The target was inosine-5'-monophosphate dehydrogenase from Bacteroidota.

Target sequence: MRIQVKDFMSSPVTTATEESSVQEIRTLMKENGIHAIPIISYSEDSAQVEMIIRGIVTATDINKEVHDNTTVKDIMTYTSVHVVHIDSSAQSAAKMMLRHKVHHIIAMHEGKIKGMISSLDFVKLVAEYSLE

Starting nanobody, numbered sequentially along the chain: QVQLQESGGGLVQPGGSLRLSCAASGFTIRDYIMSWVRQAPGEGREWVSSIVVAFDLKYYADSVKGRFTIARDNVKNTLYLLMDSLKSDDTAVYYCARQLDFDDYDSWGQGTQVTVSS

The two are predicted to dock like this:
Amino acid sequence: MRIQVKDFMSSPVTTATEESSVQEIRTLMKENGIHAIPIISYSEDSAQVEMIIRGIVTATDINKEVHDNTTVKDIMTYTSVHVVHIDSSAQSAAKMMLRHKVHHIIAMHEGKIKGMISSLDFVKLVAEYSLE
Amino acid sequence: QVQLQESGGGLVQPGGSLRLSCAASGFTIRDYIMSWVRQAPGEGREWVSSIVVAFDLKYYADSVKGRFTIARDNVKNTLYLLMDSLKSDDTAVYYCARQLDFDDYDSWGQGTQVTVSS
């Protein structure tokens, strides 16, 4: 049995904008029980609205010392954004997370964000699947 | 059938510029991660640059930052590598590749030779 990202990713994905405050991000994380939020904008293409990923904010990025009024643009990271296709294998995604030392990855399909995978999603996968 | 066809390589003097193209067929580049990877004679393959095409997320190896630019044209379904300030160390066969994640290459082109010679 080959398990793919699409089989166990979390969806839908909560997103925010560069102009969001840290307070708003803390509220979104608490309300949705999540620890990472992709930061996006949309293109001005009149024929097709296209999503642009600007960065990611994790719970670690917004620790107690970050003021609630801080703009997300000032604390988000771009270099820690990692993306996989939903058809990627669970094993390949896990190896990528270990190699790049990231705890969250974005799953894409048809040019769109379709899900997120966290370290907890892998724990749930192992807990729910027979390894025999 | 997935196909990747590189072009635009050639002989160039140090400090010169080249633009590589990679025409894709059998899939839409917008749905994937696309990369340039190079291989110098007698060496392993070295990652150069990647783009998550749909989101315009661009990544570069330290050795090429500030000199190379990855770009795409979604209408032509074509990937580009704009190479400026070329050095002899940039001499290699340049491959276009498709990826499902940053560590998993599932399709490769045939390569185009870039030679930087004084």
């Amino acid at each position: 049995m080959r398990i793919q990202v699409k089989d166990f990713m979390s969806s839908p994905v909560t997103t925010a904008t560069e102009e969001s405050s840290v307070q708003e991000i803390r509220t979104l994380m608490k309300e949705n029980g999540i620890h990472a939020i992709p930061i996006i904008s949309y293109s001005e293409d009149s024929a097709q609205v296209e999503m642009i990923i600007r960065g990611i904010v994790t719970a670690t990025d917004i620790n107690k010392e970050v003021h609630d009024n801080t703009t997300v643009k000032d604390i988000m990271t771009y270099t820690s954004v990692h993306v996989v296709h939903i058809d990627s294998s669970a094993q390949s995604a896990a190896k990528m997370m270990l190699r790049h030392k990231v705890h969250h990855i974005i799953a894409m399909h048809e040019g769109k964000i379709k899900g997120m995978i966290s370290s907890l999603d892998f724990v749930k996968l192992v807990a729910e699947y027979s390894l025999e | 059938q997935v196909q990747l066809q590189e072009s635009g390589g050639g002989l160039v003097q140090p400090g010169g510029s080249l633009r590589l193209s990679c025409a894709a067929s059998g899939f839409t580049i917008r749905d994937y991660i696309m990369s340039w990877v190079r291989q110098a004679p007698g060496e392993g393959r070295e990652w150069v640059s990647s783009i998550v095409v749909a989101f315009d997320l661009k990544y570069y190896a330290d050795s090429v930052k500030g000199r190379f630019t990855i770009a795409r044209d979604n209408v032509k379904n074509t990937l580009y590598l704009l190479m400026d300030s070329l050095k002899s160390d940039d001499t290699a066969v340049y491959y276009c590749a498709r990826q499902l994640d940053f560590d998993d290459y599932d399709s490769w082109g045939q390569g185009t030779q870039v030679t930087v010679s004084s």

All structures and outcomes described here were computed, and none was tested experimentally.

## Candidate 1: R30S

R30S made the modelled interaction much weaker. Arg30, in the binder's CDR1 loop, had only grazed target Glu50, Glu110 and Gly111, yet with serine the nanobody could not be placed reliably. Attraction between arginine and the two glutamates may have mattered despite the sparse contact.

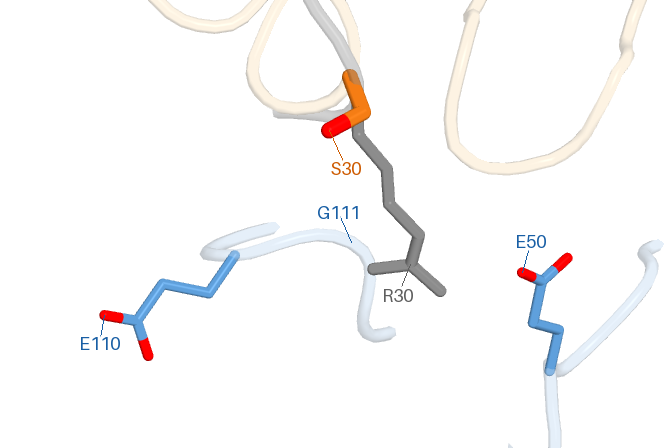
R30S near target Glu50, Glu110 and Gly111, with the old side chain gray, the new one orange and target residues blue. Dashes in these pictures mark polar contacts in a single prediction; some don't hold up in repeat predictions, and the text doesn't count them.

## Candidate 2: R30Y

R30Y was predicted to be harmful. The binding geometry again became uncertain, suggesting that a large neutral ring could not replace a positive charge near the target's glutamates.

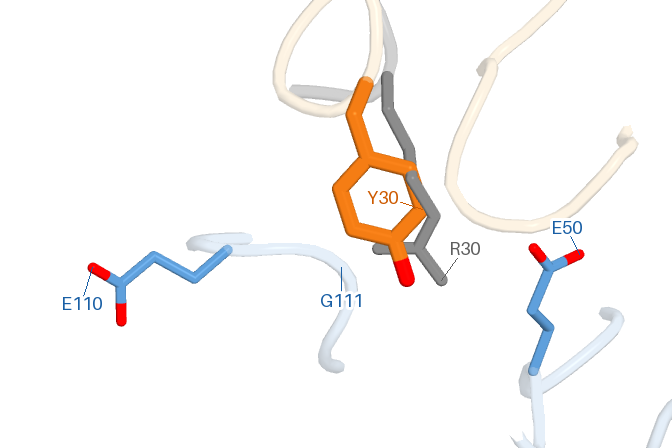
R30Y beside target Glu50, Glu110 and Gly111.

## Candidate 3: L100H

L100H, in CDR3, weakened the modelled interaction. Histidine kept leucine's backbone hydrogen bond and packing with target His85, but not its contact with target Ser88. Binder Tyr32 and Leu57 also lost contact with target His85 and Ile53, respectively, so the polar ring may have unsettled the wider fit.

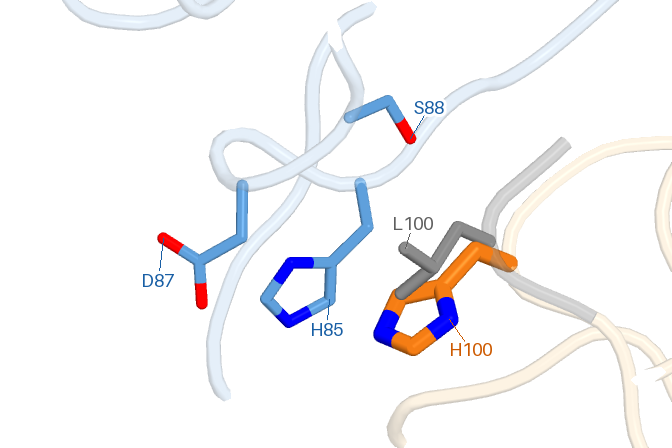
L100H with target His85, Asp87 and Ser88.

## Candidate 4: R30Q

With R30Q, predicted binding fell sharply, and no reliable arrangement emerged. Glutamine is long and polar but neutral, which supported the inference that arginine's charge was its useful feature.

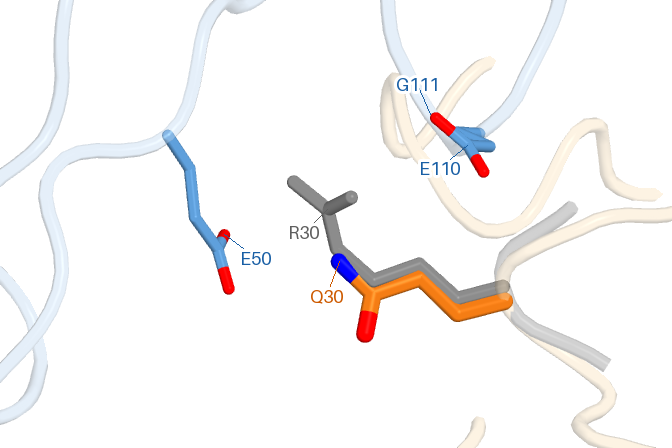
R30Q near target Glu50, Glu110 and Gly111.

## Candidate 5: D31H

D31H was predicted to be helpful and entered the working design. Histidine still lay against target Glu110, although aspartate's hydrogen bond to the target Gly111 backbone disappeared. Removing a negative charge beside a glutamate plausibly relieved repulsion. Elsewhere, binder Asp101 gained a salt bridge to target Arg2, and the binder's Leu100 backbone switched its hydrogen bond from target His85 to Ser88.

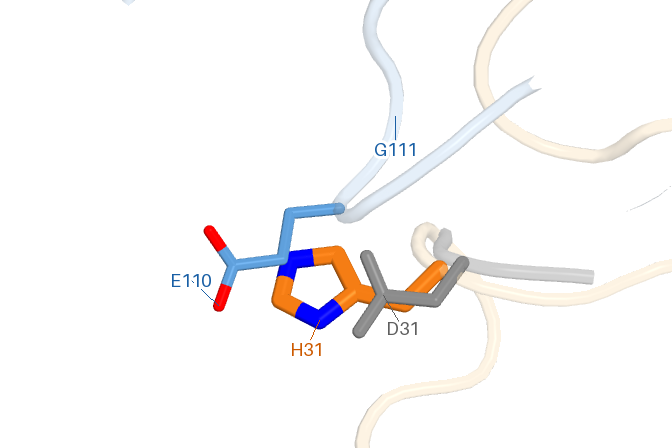
D31H beside target Glu110 and Gly111.

## Candidate 6: L100W

L100W left the modelled interaction far weaker than that of the new working design. Leucine had touched target His85 and Asp87 and hydrogen-bonded through its backbone to Ser88, whereas tryptophan retained only the His85 contact. The salt bridge from binder Asp101 to target Arg2 also disappeared, perhaps because the bulky ring displaced CDR3.

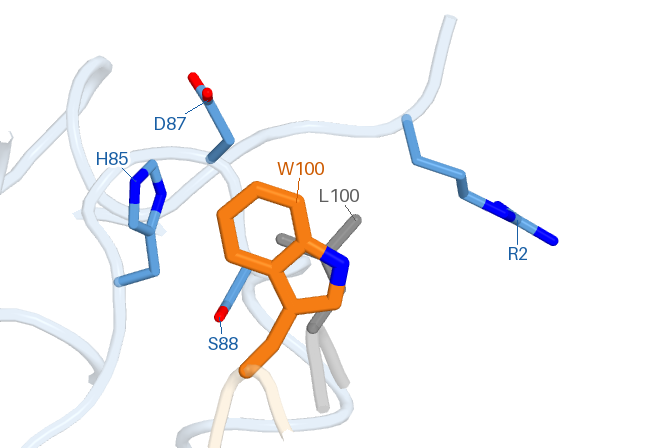
L100W among target Arg2, His85, Asp87 and Ser88.

## Candidate 7: L57R

The CDR2 mutation L57R was predicted to be very harmful. Leucine had rested on target Tyr78 and Val81, and with arginine the complex could not be modelled with confidence. A charged group probably suited this largely nonpolar surface poorly.

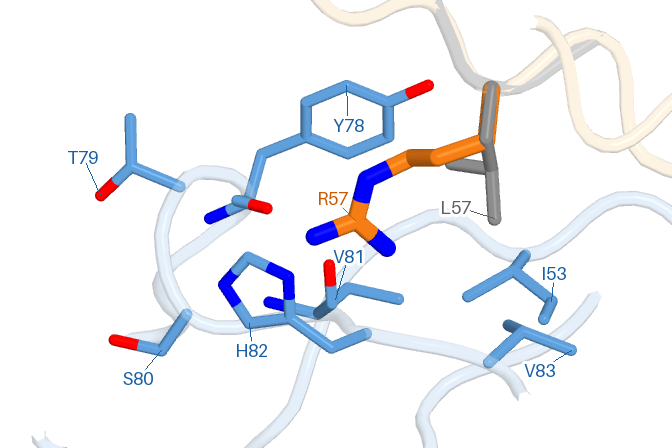
L57R laid onto the earlier design's pose, near target Ile53, Tyr78 and Val81.

## Candidate 8: Y59N

The modelled interaction weakened with Y59N. Binder Tyr59 had hydrogen-bonded to the backbone of target Val81, while asparagine, probably too short to do so, merely brushed target His82. Binder Tyr32 and Leu100 lost contacts as well.

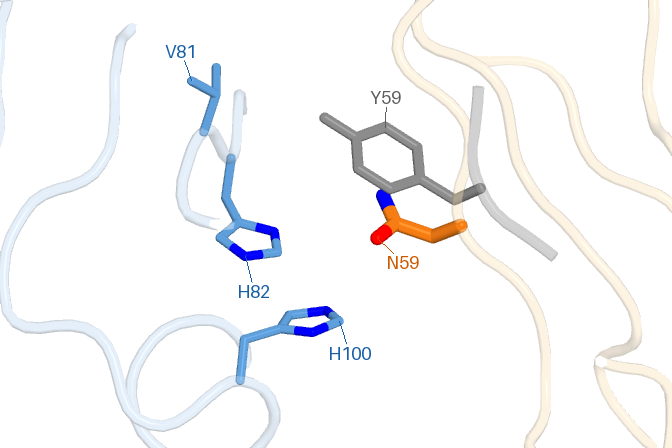
Y59N with target Val81, His82 and His100.

## Candidate 9: F55E

F55E greatly reduced predicted binding. Binder Phe55 had nestled among target Met51, Ile53, Val83, Met108, Gly111 and Lys112, and the variant had no dependable placement. Burying a carboxylate in this mostly hydrophobic patch would be expected to cost both packing and hydration.

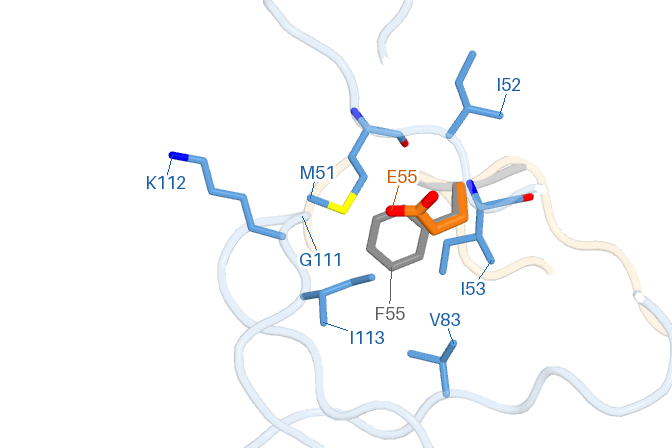
F55E superimposed on the earlier design's pose, near target Met51, Ile53, Val83 and Ile113.

## Candidate 10: D101A

D101A made the modelled interaction much stronger and joined D31H in the working design. Aspartate had formed a salt bridge with target Arg2 and a hydrogen bond to the Ser89 backbone. Alanine gave up both and sat against target Val84 and Ser92. Binder Asp104 took over the bond to target Ser89, and binder Leu100 regained its backbone pairing with target His85. A small nonpolar residue may have let the loop settle without burying a charge.

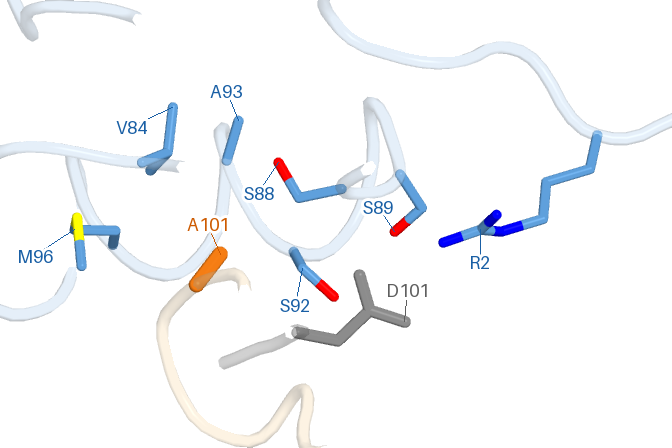
D101A among target Arg2, Val84, Ser89 and Ser92.

## Candidate 11: L57Y

L57Y was predicted to be harmful. In the working design, leucine now touched target Ile53, whereas tyrosine lay against target Tyr78 and Val81. As with arginine, a larger and more polar side chain appeared to fit less well.

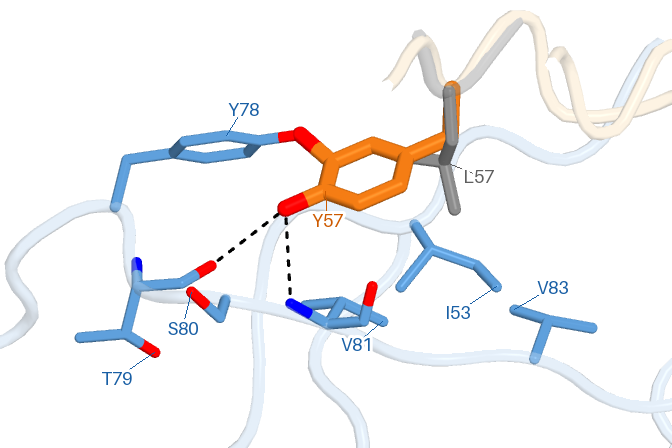
L57Y with target Ile53, Tyr78 and Val81.

## Candidate 12: V52W

A much weaker modelled interaction followed V52W. Valine had fitted against target Val83 and Met108, but tryptophan left the binding mode unresolved. Both are hydrophobic, so crowding was the likelier cause.

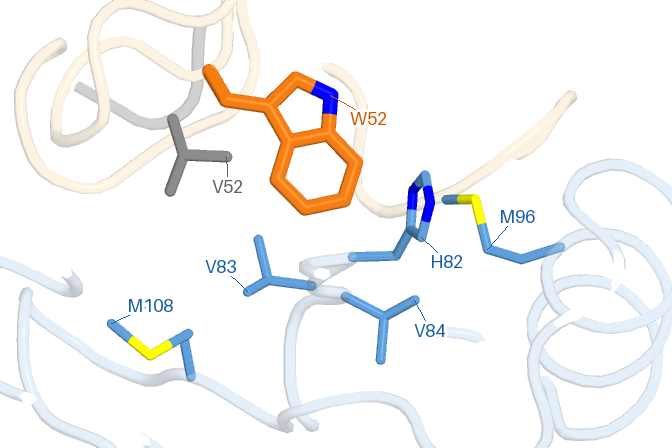
V52W near target Val83, Val84 and Met108.

## Candidate 13: A54D

A54D was predicted to be strongly harmful. Aspartate kept alanine's contact with target Gly111 and added a hydrogen bond to its backbone, but neighbouring binder Phe55 lost contact with target Val83 and Ile113. That loss, possibly with repulsion from target Glu110, seemed to outweigh the new bond.

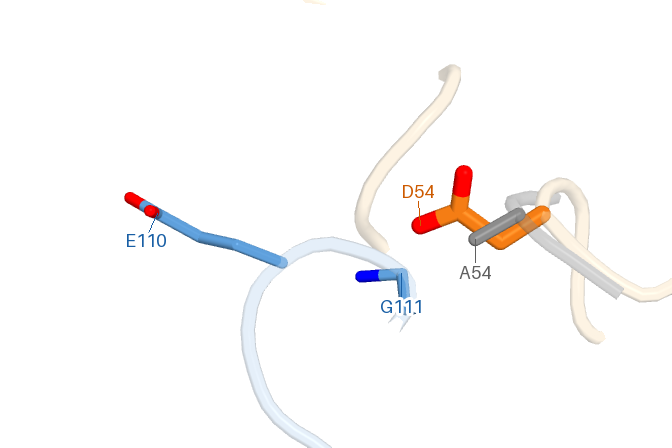
A54D beside target Glu110 and Gly111.

## Candidate 14: L100E

L100E severely weakened the modelled interaction. Leucine had paired backbones with target His85 and leaned on His85 and Ser88, while glutamate yielded no trustworthy complex. Repulsion from target Asp87 may have contributed, although the histidine and tryptophan results suggested that leucine's shape also mattered.

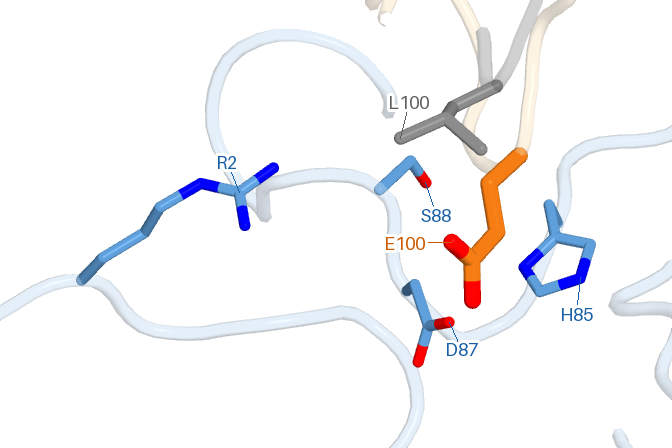
L100E overlaid on the earlier design's pose, with target Arg2, His85, Asp87 and Ser88.

## Candidate 15: Y32L

Predicted binding was far poorer with Y32L. Tyrosine had packed against target His85, whereas leucine only skimmed target His85 and Met108. An aromatic ring probably offered the histidine a broader surface within reach.

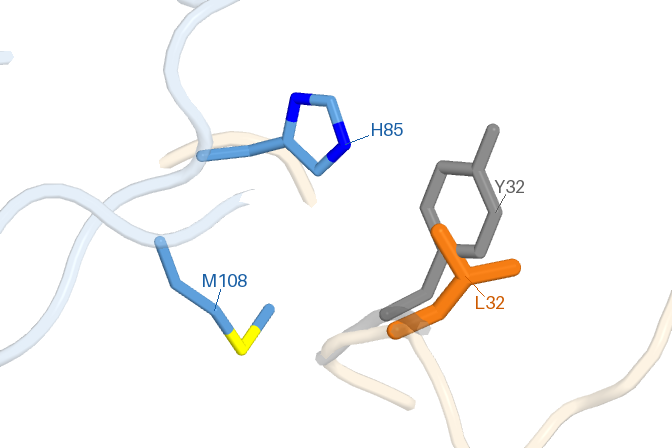
Y32L near target His85 and Met108.

## Candidate 16: F55W

F55W was predicted to be harmless but no better, so the working design kept phenylalanine. Tryptophan covered much the same patch, exchanging target Met51 for Ile106 and adding a hydrogen bond to the target Gly111 backbone. Contacts lost by binder Val52 and Asp104 may have offset any gain.

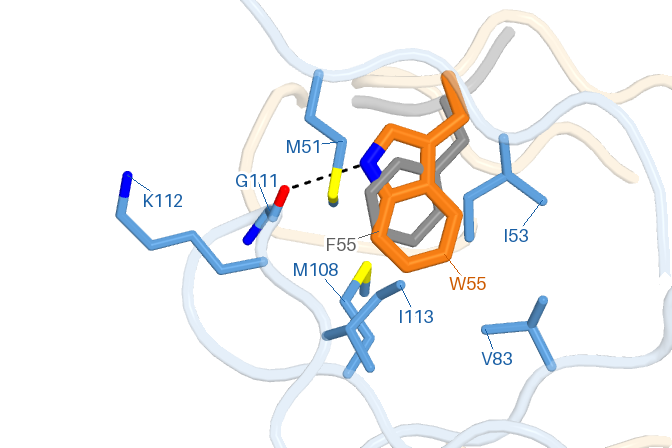
F55W among target Met51, Ile53, Val83, Met108 and Gly111.

## Candidate 17: A101N

A101N weakened the modelled interaction. Asparagine kept alanine's contact with target Val84, reached Met96 and hydrogen-bonded to Ser88 and Ser92, while binder Asp103 gained a salt bridge to target Arg99. However, binder Asp104 lost its bond to target Ser89, and binder Ile33 and Phe102 lost packing contacts. Since neutral asparagine also trailed alanine, size or polarity probably mattered here as well as charge.

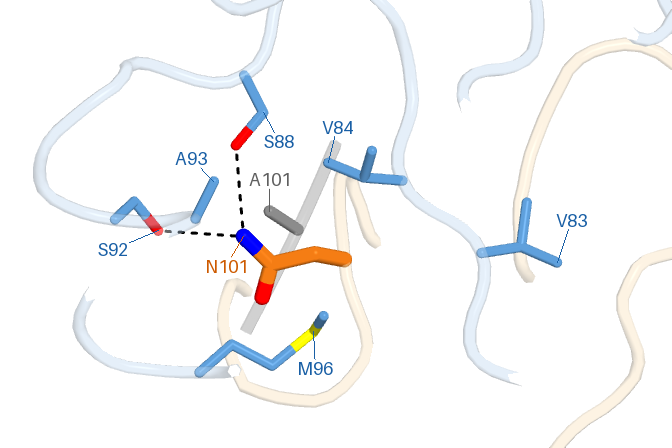
A101N with target Val84, Ser88, Ser92 and Met96.

## The resulting design

The best design was D31H+D101A, with a modelled interaction far stronger than that of the starting nanobody and a confidently predicted interface.

Final sequence: QVQLQESGGGLVQPGGSLRLSCAASGFTIRHYIMSWVRQAPGEGREWVSSIVVAFDLKYYADSVKGRFTIARDNVKNTLYLLMDSLKSDDTAVYYCARQLAFDDYDSWGQGTQVTVSS

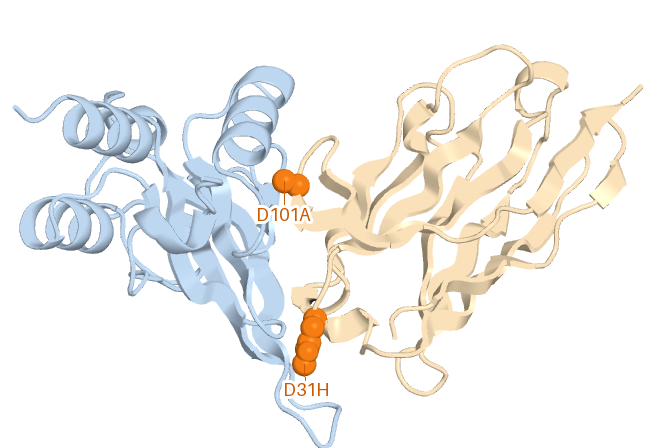
The final complex, with the target pale blue, the binder pale orange and the side chains changed by D31H+D101A as orange spheres.

The predictions favored a hydrophobic CDR2 against the target's strands around Ile53, Val83 and Met108. On the binder, this meant phenylalanine or tryptophan at 55, flanked by compact Val52 and Ala54 and aliphatic Leu57, with Tyr59 reaching the backbone of target Val81. Binder Tyr32 and Leu100 held target His85. In CDR3, a small nonpolar residue was preferred at 101, while binder Phe102 lay on the target helix at Lys95, Met96 and Arg99, and binder Asp104 formed a salt bridge with target Arg2. Near target Glu110, the preferred binder residues were positive Arg30 and non-acidic His31.

The predictions disfavored acidic residues at binder positions 31, 54, 55, 100 and 101, added bulk at 52, 57 and 100, neutral replacements for Arg30, and shorter side chains in place of Tyr32 or Tyr59. Extra hydrogen bonds at 54, 55 and 101 brought no predicted benefit when other contacts were lost alongside them.